Researcher: A tryptophan stands out at the largely helical site on our target, a sensor of ECF-type sigma factor from Chitinophagaceae.

The target sequence is: MKKLLLSLSLLISCVAFSQPQKGLGNLQGLKIAYMTRQLNLSSEEAEKFWPVYYNYTDDMTEARKEMKDDVIGLDEKLLALKKRYWVEFKKVLGTDERVNKGFLAEREFGNFIRTEMEKRQRLREQRQLNKQR

The starting design, a 94-residue minibinder, is: ESILDKLGLTPEEIANFQNGFNNIDAQYWLTFLFVLAENPELGKKFKKIVKEYEKDPSKKEEVKEKLKKLIKEAAKEGLFTEEEKEALLKAVDN

The two are predicted to dock like this:
Amino acid sequence: MKKLLLSLSLLISCVAFSQPQKGLGNLQGLKIAYMTRQLNLSSEEAEKFWPVYYNYTDDMTEARKEMKDDVIGLDEKLLALKKRYWVEFKKVLGTDERVNKGFLAEREFGNFIRTEMEKRQRLREQRQLNKQR
Amino acid sequence: ESILDKLGLTPEEIANFQNGFNNIDAQYWLTFLFVLAENPELGKKFKKIVKEYEKDPSKKEEVKEKLKKLIKEAAKEGLFTEEEKEALLKAVDN
């Protein structure tokens, strides 16, 4: 179980490393750990989930690149991709509830990282001020 | 360079550790890892704790005490708010 997660995570990390990652490369290991925990993925589920997830993010990234100047068209395309991949995620996760939880976890991860970077920067600045005293 | 690369840990090692300490709220877990990745001396101590747990999960209580000591050390250096410190300590005990 846990050894299978290591194998899948290493394979995903190797693919991400050998194919330059778009801003998510530095955070990919944390994202995998976070979403695995939030979805309570079994080793078997993780092996099936992560390949589908990376296909999904690749398609989302491609859409954003191709349609960056078309606000409404991009939103329509991104929604269509989420609906299409909903079916694929459900084959792995079993229920609509878990699929929705996966999309929520992805959103929460992004929001948390941004907020966390801001908070840590403020604490670093406070520590530097304290050392000057 | 990824946060886990800075810690010298794999995603599996982190996932295994998280499963052993599953009472830590996901957001505080990410906060903890983020702080340790930016502070190499603390990161080295965490790496040793994780490796110790991997070698012998039955020593969970001993690992728990080392983890709490590390949290307190980081907090003394101003790396956590008091709220974060208390939440992390409470989560490790449960």

Modeller: Every structure and effect on binding here is computed, not measured. Each variant is compared with the incumbent, the best design so far. Initially that is the starting design, which has no reliable placement on the target.

Researcher: Take binder Gln27 to Pro, in helix 2, with Leu79 to Asp, in a loop. Neither original residue has assignable contacts. Does the pair raise, lower or preserve binding?

Modeller: It lowers predicted binding. The variant has no reliable placement either, so contacts cannot explain why. Proline may disrupt the helix, or aspartate may put charge where a nonpolar group belongs, but their effects cannot be separated.

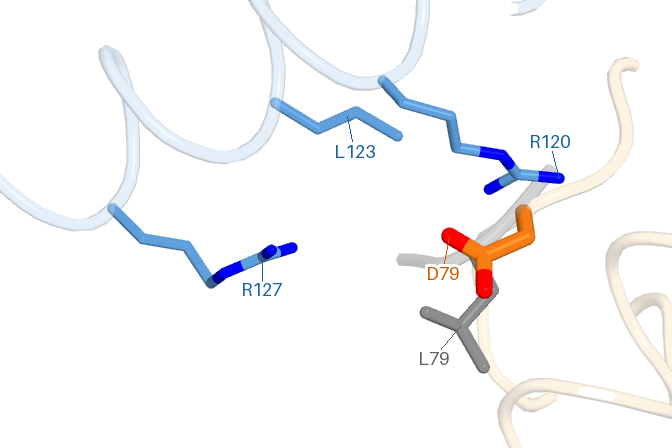
Binder Leu79 to Asp, with the old side chain gray, the new one orange, and target Arg120, Leu123 and Arg127 blue. Only one of the repeated predictions is pictured each time, with dashes for its possible hydrogen bonds; only those that persist from model to model count as bonds in the text.

Researcher: Binder Glu12, in helix 1, likewise has no defined partner. Classify Glu12 to Leu as affinity-enhancing, affinity-reducing or neutral.

Modeller: Neutral, by prediction. Leucine makes no lasting contact with the target, so trading the charge for a hydrophobic group apparently gains nothing here.

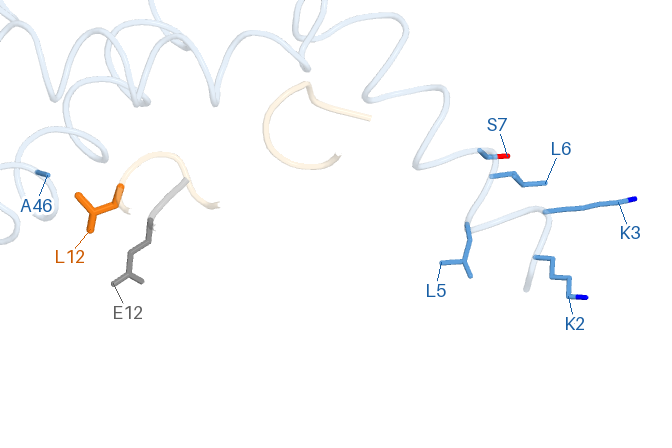
Binder Glu12 to Leu, shown with target Lys2, Lys3, Leu5, Leu6, Ser7 and Ala46.

Researcher: Evaluate binder Ile3 to Leu, in the opening loop, with Glu12 to Gln, again without known contacts: better binder, worse binder or equivalent?

Modeller: Equivalent, as modelled. One substitution moves a branch and the other removes a charge, yet the binder's position remains unresolved.

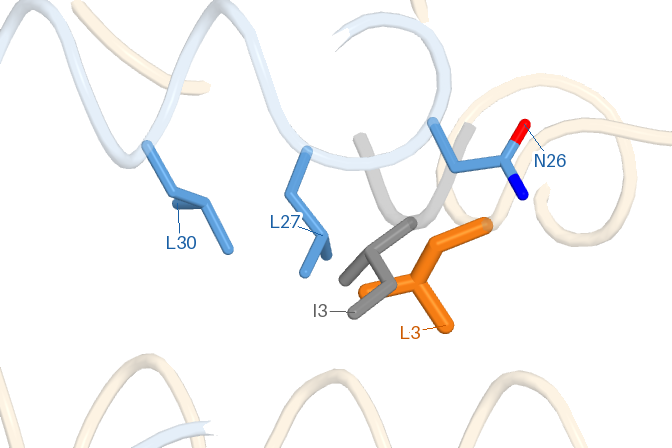
Binder Ile3 to Leu, shown with target Asn26, Leu27 and Leu30.

Researcher: What do binder Ile3 to Thr and Asn23 to Arg do to binding? Both are loop positions without established partners.

Modeller: They are predicted to preserve it. The added hydroxyl and positive charge yield no dependable docking, and the starting design remains the incumbent.

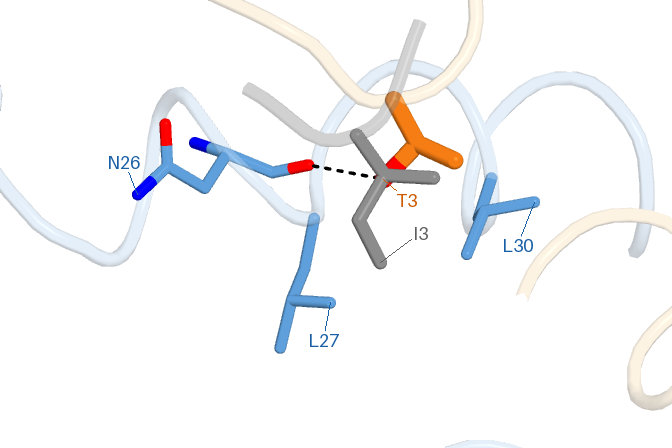
Binder Ile3 to Thr, shown with target Asn26, Leu27 and Leu30.

Researcher: How would you classify binder Asn19 to Gln, in helix 1, where the original contacts are also uncertain?

Modeller: Neutral for predicted affinity. Glutamine carries the same amide one carbon farther out, and finds no consistent partner on the target.

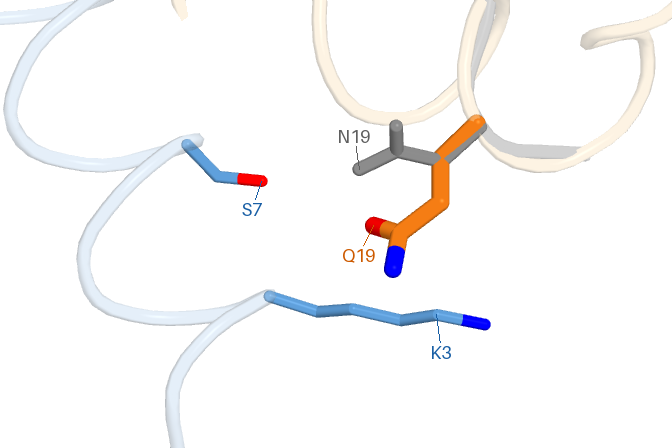
Binder Asn19 to Gln, with target Lys3 and Ser7 and the old binder overlaid on the new pose.

Researcher: Evaluate binder Leu4 to Val, in the opening loop, with Asn16 to Gln, in helix 1. Neither has defined contacts beforehand.

Modeller: A better binder, by prediction, and both substitutions enter the incumbent. Val4 rests against target Gly29 and Leu30, while Gln16 has no persistent contact. The shorter valine may fit closely against the target helix where glycine leaves room, but neither substitution can be credited alone.

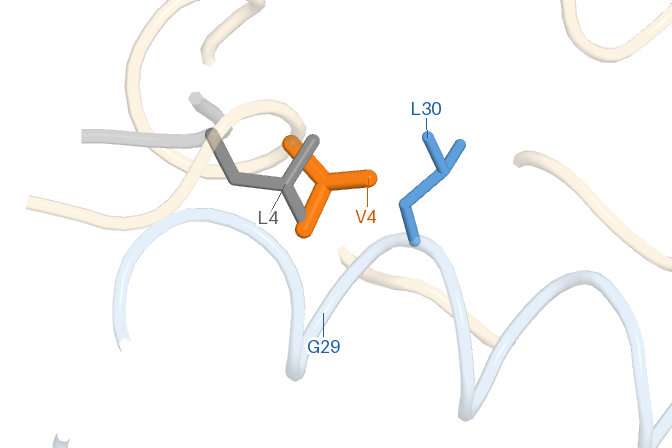
Binder Leu4 to Val, shown with target Gly29 and Leu30.

Researcher: Binder Pro11, in helix 1, now lies against target Gly29, Ile32 and Ala33. Does Pro11 to Ile raise, lower or preserve binding?

Modeller: It lowers predicted binding, and the binder loses its reliable placement. Proline's compact ring probably both fits this nonpolar patch and restrains the backbone near the start of the helix, a combination isoleucine cannot supply.

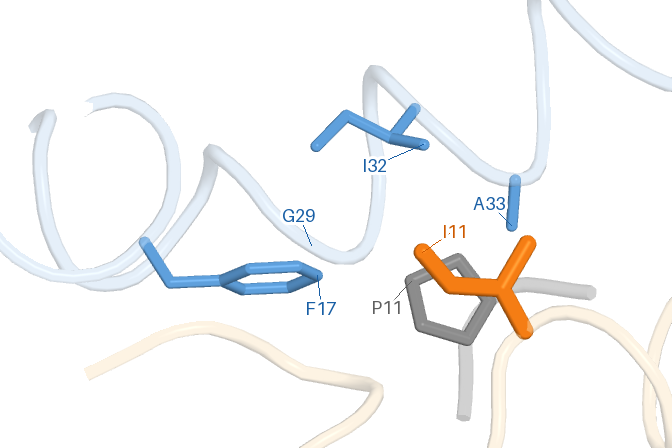
Binder Pro11 to Ile, with target Phe17, Gly29, Ile32 and Ala33 and the variant overlaid on the earlier pose.

Researcher: Binder Ala26, in helix 2, touches target Tyr34. Classify the Ala26 to Val variant.

Modeller: Affinity-reducing, as modelled, with no trustworthy docking to inspect. Valine branches right beside the backbone, which may crowd this spot and generally suits a helix less well than alanine does.

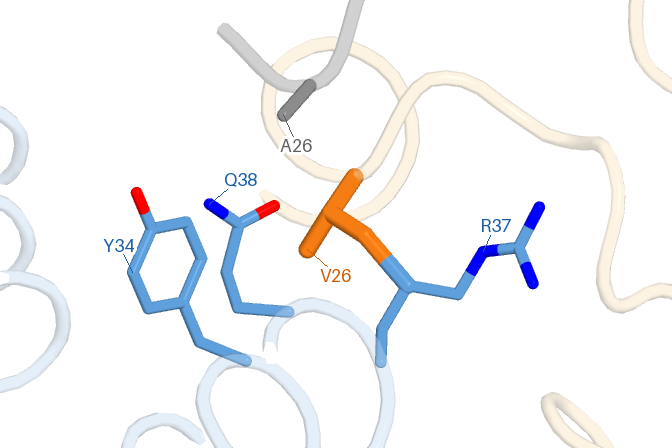
Binder Ala26 to Val, shown with target Tyr34, Arg37 and Gln38.

Researcher: Binder Thr31, also in helix 2, sits against target Glu116 and hydrogen-bonds to it. Is Thr31 to Ile better, worse or equivalent?

Modeller: A worse binder is predicted, and its placement becomes uncertain. Isoleucine keeps the branching but lacks the hydroxyl, so it probably costs the hydrogen bond and presents only hydrocarbon to a charged carboxylate.

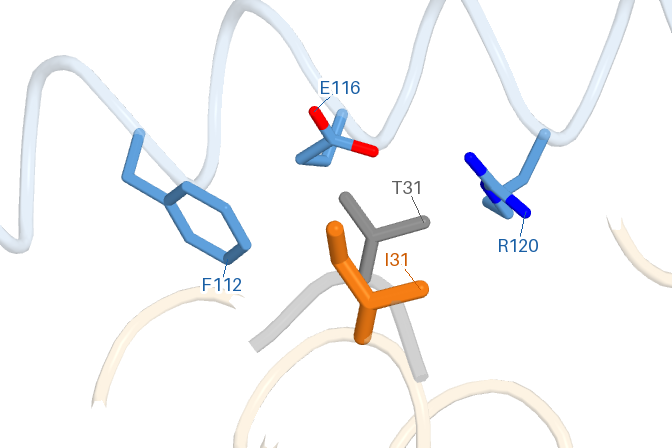
Binder Thr31 to Ile, shown with target Phe112, Glu116 and Arg120.

Researcher: Binder Ser2, in the opening loop, touches target Asn26, and binder Leu33, in helix 2, meets target Leu30. How does Ser2 to Thr with Leu33 to Tyr affect binding?

Modeller: The pair lowers it in the prediction, leaving no clear bound arrangement. Both substitutions add bulk at existing contacts, and tyrosine brings a polar group toward a leucine. Either could be responsible, and neither is kept.

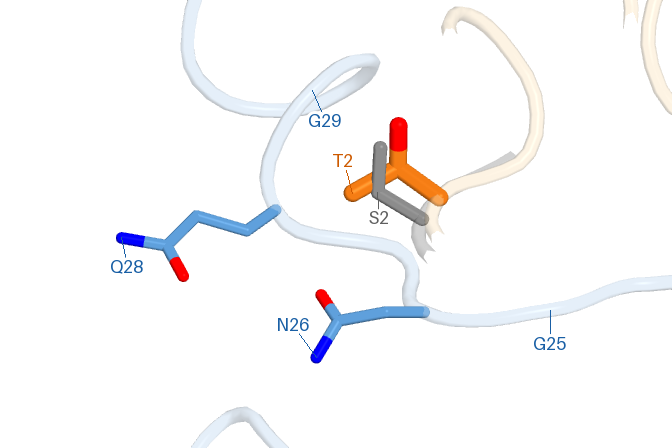
Binder Ser2 to Thr, shown with target Gly25, Asn26, Gln28 and Gly29.

Researcher: Binder Lys6, in the opening loop, has no regular partner on the target. Is Lys6 to Phe affinity-enhancing, affinity-reducing or neutral?

Modeller: Strongly affinity-enhancing, by prediction, and it joins the incumbent. Phe6 covers target Gly29, Leu30 and Ala33, where the small glycine and alanine probably leave a shallow nonpolar surface suited to a flat ring. The binder also shifts: its Val4 gains target Gln28 and Ile32, and its Pro11 reaches the site's tryptophan, Trp50. Binder Ser2 leaves target Asn26, while binder Ile3 loses a backbone hydrogen bond to that residue and its contact with target Leu27. The benefit may therefore extend beyond the ring itself.

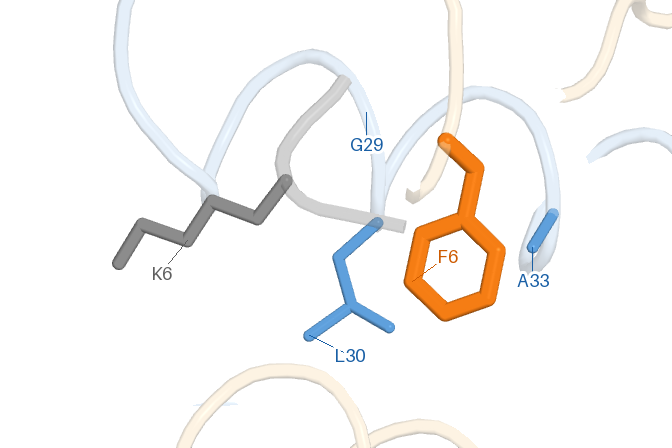
Binder Lys6 to Phe, with target Gly29, Leu30 and Ala33 and the old binder overlaid on the new pose.

Researcher: Binder Thr31 still leans on target Glu116 and hydrogen-bonds to it. Evaluate Thr31 to Ser.

Modeller: A far worse binder, as computed. Serine keeps the hydrogen bond but loses the close packing, and the binder moves. Its Pro11 leaves target Trp50 and gains Ala33, its Asn19 trades a hydrogen bond with the target's Leu41 backbone for one with Arg37, its Phe6 gains target Asn26, and its Glu12 moves away from target Glu47. Together with the isoleucine result, this suggests that threonine's hydroxyl and methyl both matter.

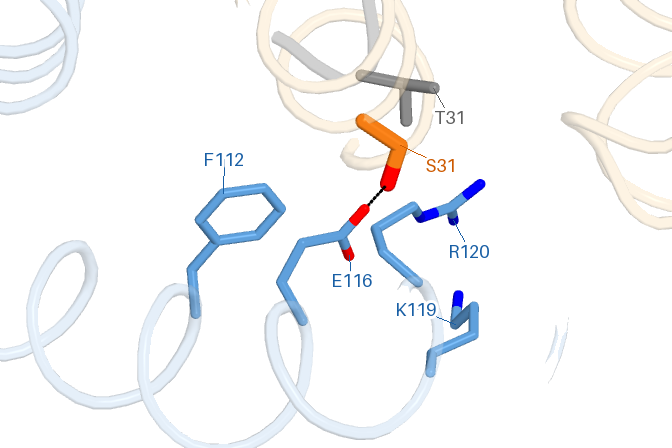
Binder Thr31 to Ser, shown with target Phe112, Glu116, Lys119 and Arg120.

Researcher: In the incumbent, binder Pro11 nestles against target Ile32 and Trp50. Does Pro11 to Met raise, lower or preserve binding?

Modeller: It sharply lowers predicted binding. Methionine retains Ile32 but not Trp50. As the pose changes, binder Val4, Glu12 and Ile14 part from target Ile32, Glu47 and Ala33, respectively. Since neither a branched nor a flexible hydrophobic residue replaces proline, its shape and rigidity seem important.

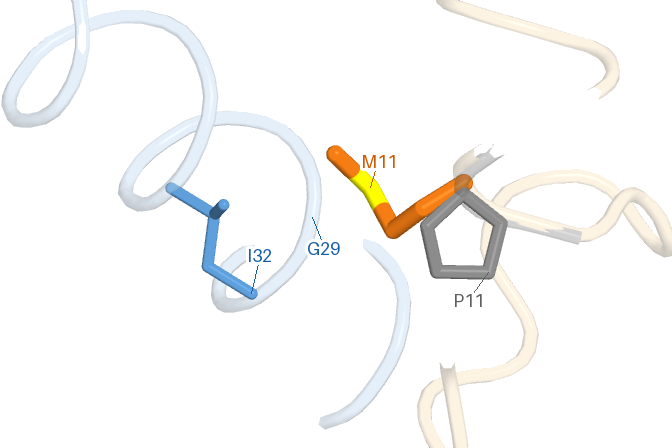
Binder Pro11 to Met, with target Gly29 and Ile32 and the old binder overlaid on the new pose.

Researcher: Binder Val4 contacts target Gln28, Ile32 and Tyr54, and its backbone hydrogen-bonds to that tyrosine. Classify Val4 to Phe.

Modeller: Strongly affinity-reducing in the prediction. The ring finds no stable contact, and the binder repositions. Its Phe6 loses target Gly29 and Leu30, and its Asn19 loses the bond to the target's Leu41 backbone. Phenylalanine is probably too large here, which would also fit the earlier gain when valine replaces leucine as part of a pair.

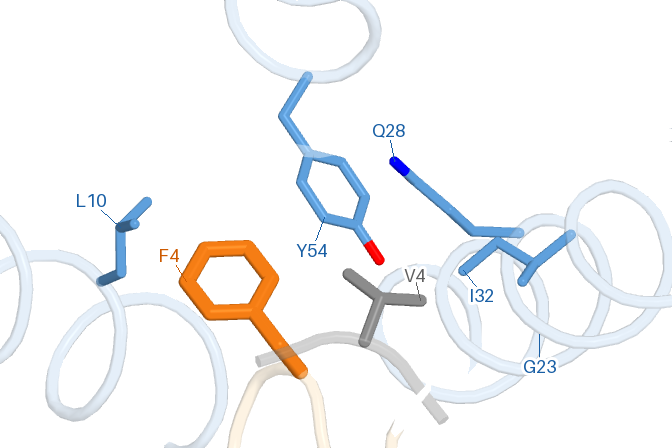
Binder Val4 to Phe, shown with target Leu10, Gly23, Gln28, Ile32 and Tyr54.

Researcher: Binder Ala26 now touches target Arg37. Evaluate Ala26 to Asp: better, worse or equivalent?

Modeller: A better binder is predicted, and it becomes the incumbent. Asp26 forms a salt bridge with Arg37, which also gains hydrogen bonds to the backbones of binder Gln18 and Phe21. Elsewhere, binder Phe34 picks up target Leu27. Unlike valine, aspartate offers a complementary charge, which may hold the arginine where the binder backbone can engage it.

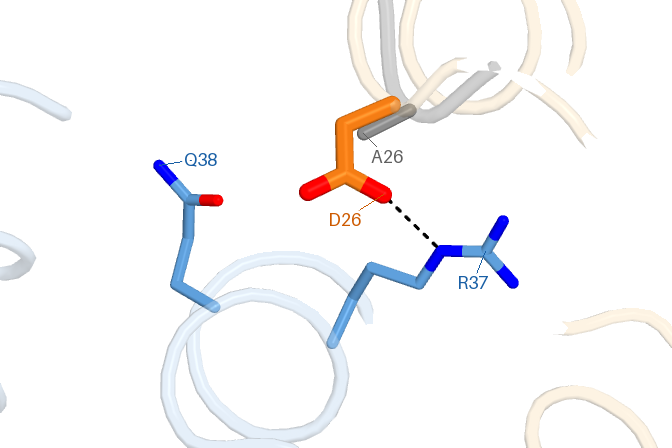
Binder Ala26 to Asp, shown with target Arg37 and Gln38.

Researcher: Binder Ile14, in helix 1, rests on target Ala33. What does Ile14 to Leu do to binding?

Modeller: It preserves predicted binding, and the incumbent keeps isoleucine. Leucine still meets Ala33. Binder Ala37 gains target Leu30, while binder Gln18 loses its hydrogen bond to the target's Ala33 backbone and binder Phe34 loses target Leu27. Either isomer seems able to cover this small nonpolar spot.

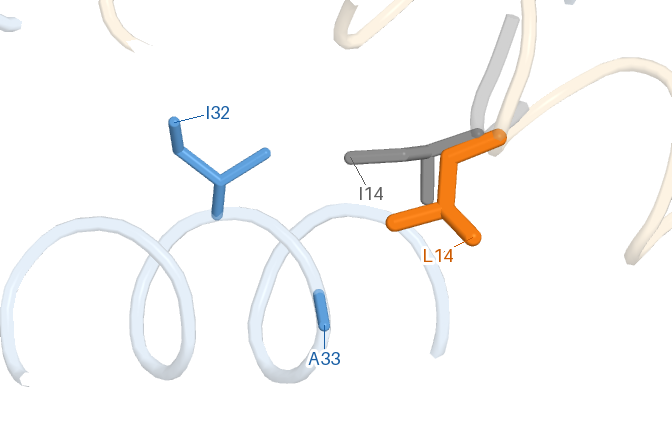
Binder Ile14 to Leu, shown with target Ile32 and Ala33.

Researcher: Binder Glu12 now lies against target Glu47, another negative charge, and its backbone hydrogen-bonds to target Ser43. Classify Glu12 to Lys.

Modeller: Affinity-enhancing, as modelled, and it is carried forward. Lys12 touches Ser43 and Glu47 and forms a salt bridge with the latter. Binder Ile14 gains target Ile32 and binder Ala15 gains target Ser43, though binder Val4 loses its backbone bond to target Tyr54. Turning repulsion into attraction is the likely reason. Leucine and glutamine cannot make this bridge, although their neutral variants come from the poorly placed starting design, so the comparison is imperfect.

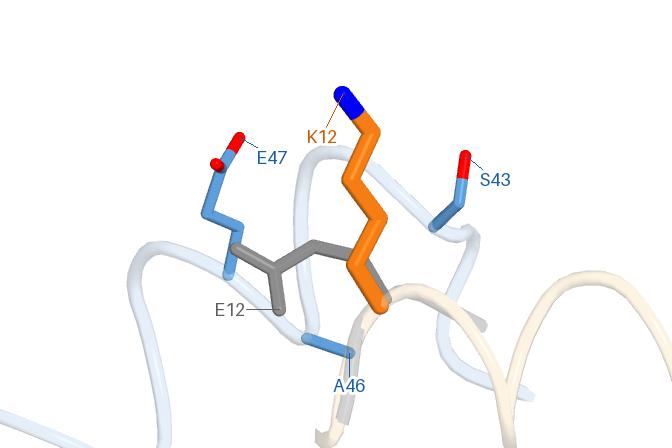
Binder Glu12 to Lys, shown with target Ser43, Ala46 and Glu47.

Researcher: Which design is best overall?

Modeller: The one carrying Leu4 to Val, Lys6 to Phe, Glu12 to Lys, Asn16 to Gln and Ala26 to Asp. It is predicted to bind far better than the start, with a confidently modelled interface.

Its sequence is: ESIVDFLGLTPKEIAQFQNGFNNIDDQYWLTFLFVLAENPELGKKFKKIVKEYEKDPSKKEEVKEKLKKLIKEAAKEGLFTEEEKEALLKAVDN

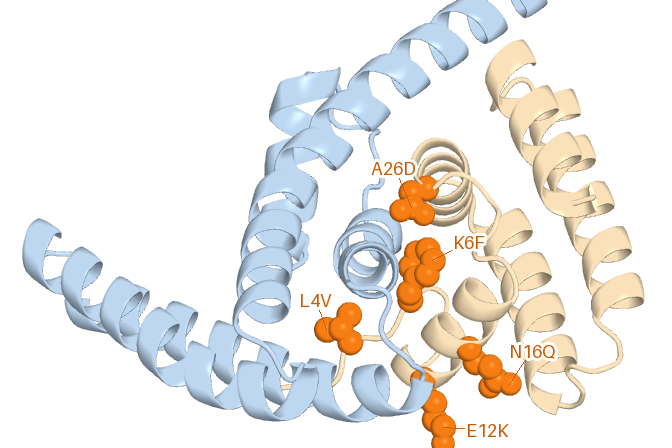
The whole final complex, with the target pale blue, the binder pale orange and side chains that differ from the start as orange spheres.

Researcher: What does this target want from a binder?

Modeller: The predictions favor closely fitted nonpolar groups over target Gly29, Leu30, Ile32 and Ala33 and the nearby Trp50 and Tyr54. On the binder, that means a small valine at position 4, an aromatic ring at 6, proline at 11, and isoleucine or leucine at 14. They also favor complementary charges, with binder Lys12 facing target Glu47 and binder Asp26 facing target Arg37.

In binder helix 2, Thr31 appears to need both hydroxyl and methyl against target Glu116. Binder Phe34 lies among target residues including Leu27, Phe112, Ile113 and Met117. Binder Glu38 pairs with target Arg124, and binder Glu84 with target Lys119 and Arg120, though no variant tests that phenylalanine or those glutamates.

The predictions argue against a bulky ring at binder position 4, valine at 26, a negative charge beside target Glu47, and replacing binder Pro11 or Thr31, even with something that looks similar.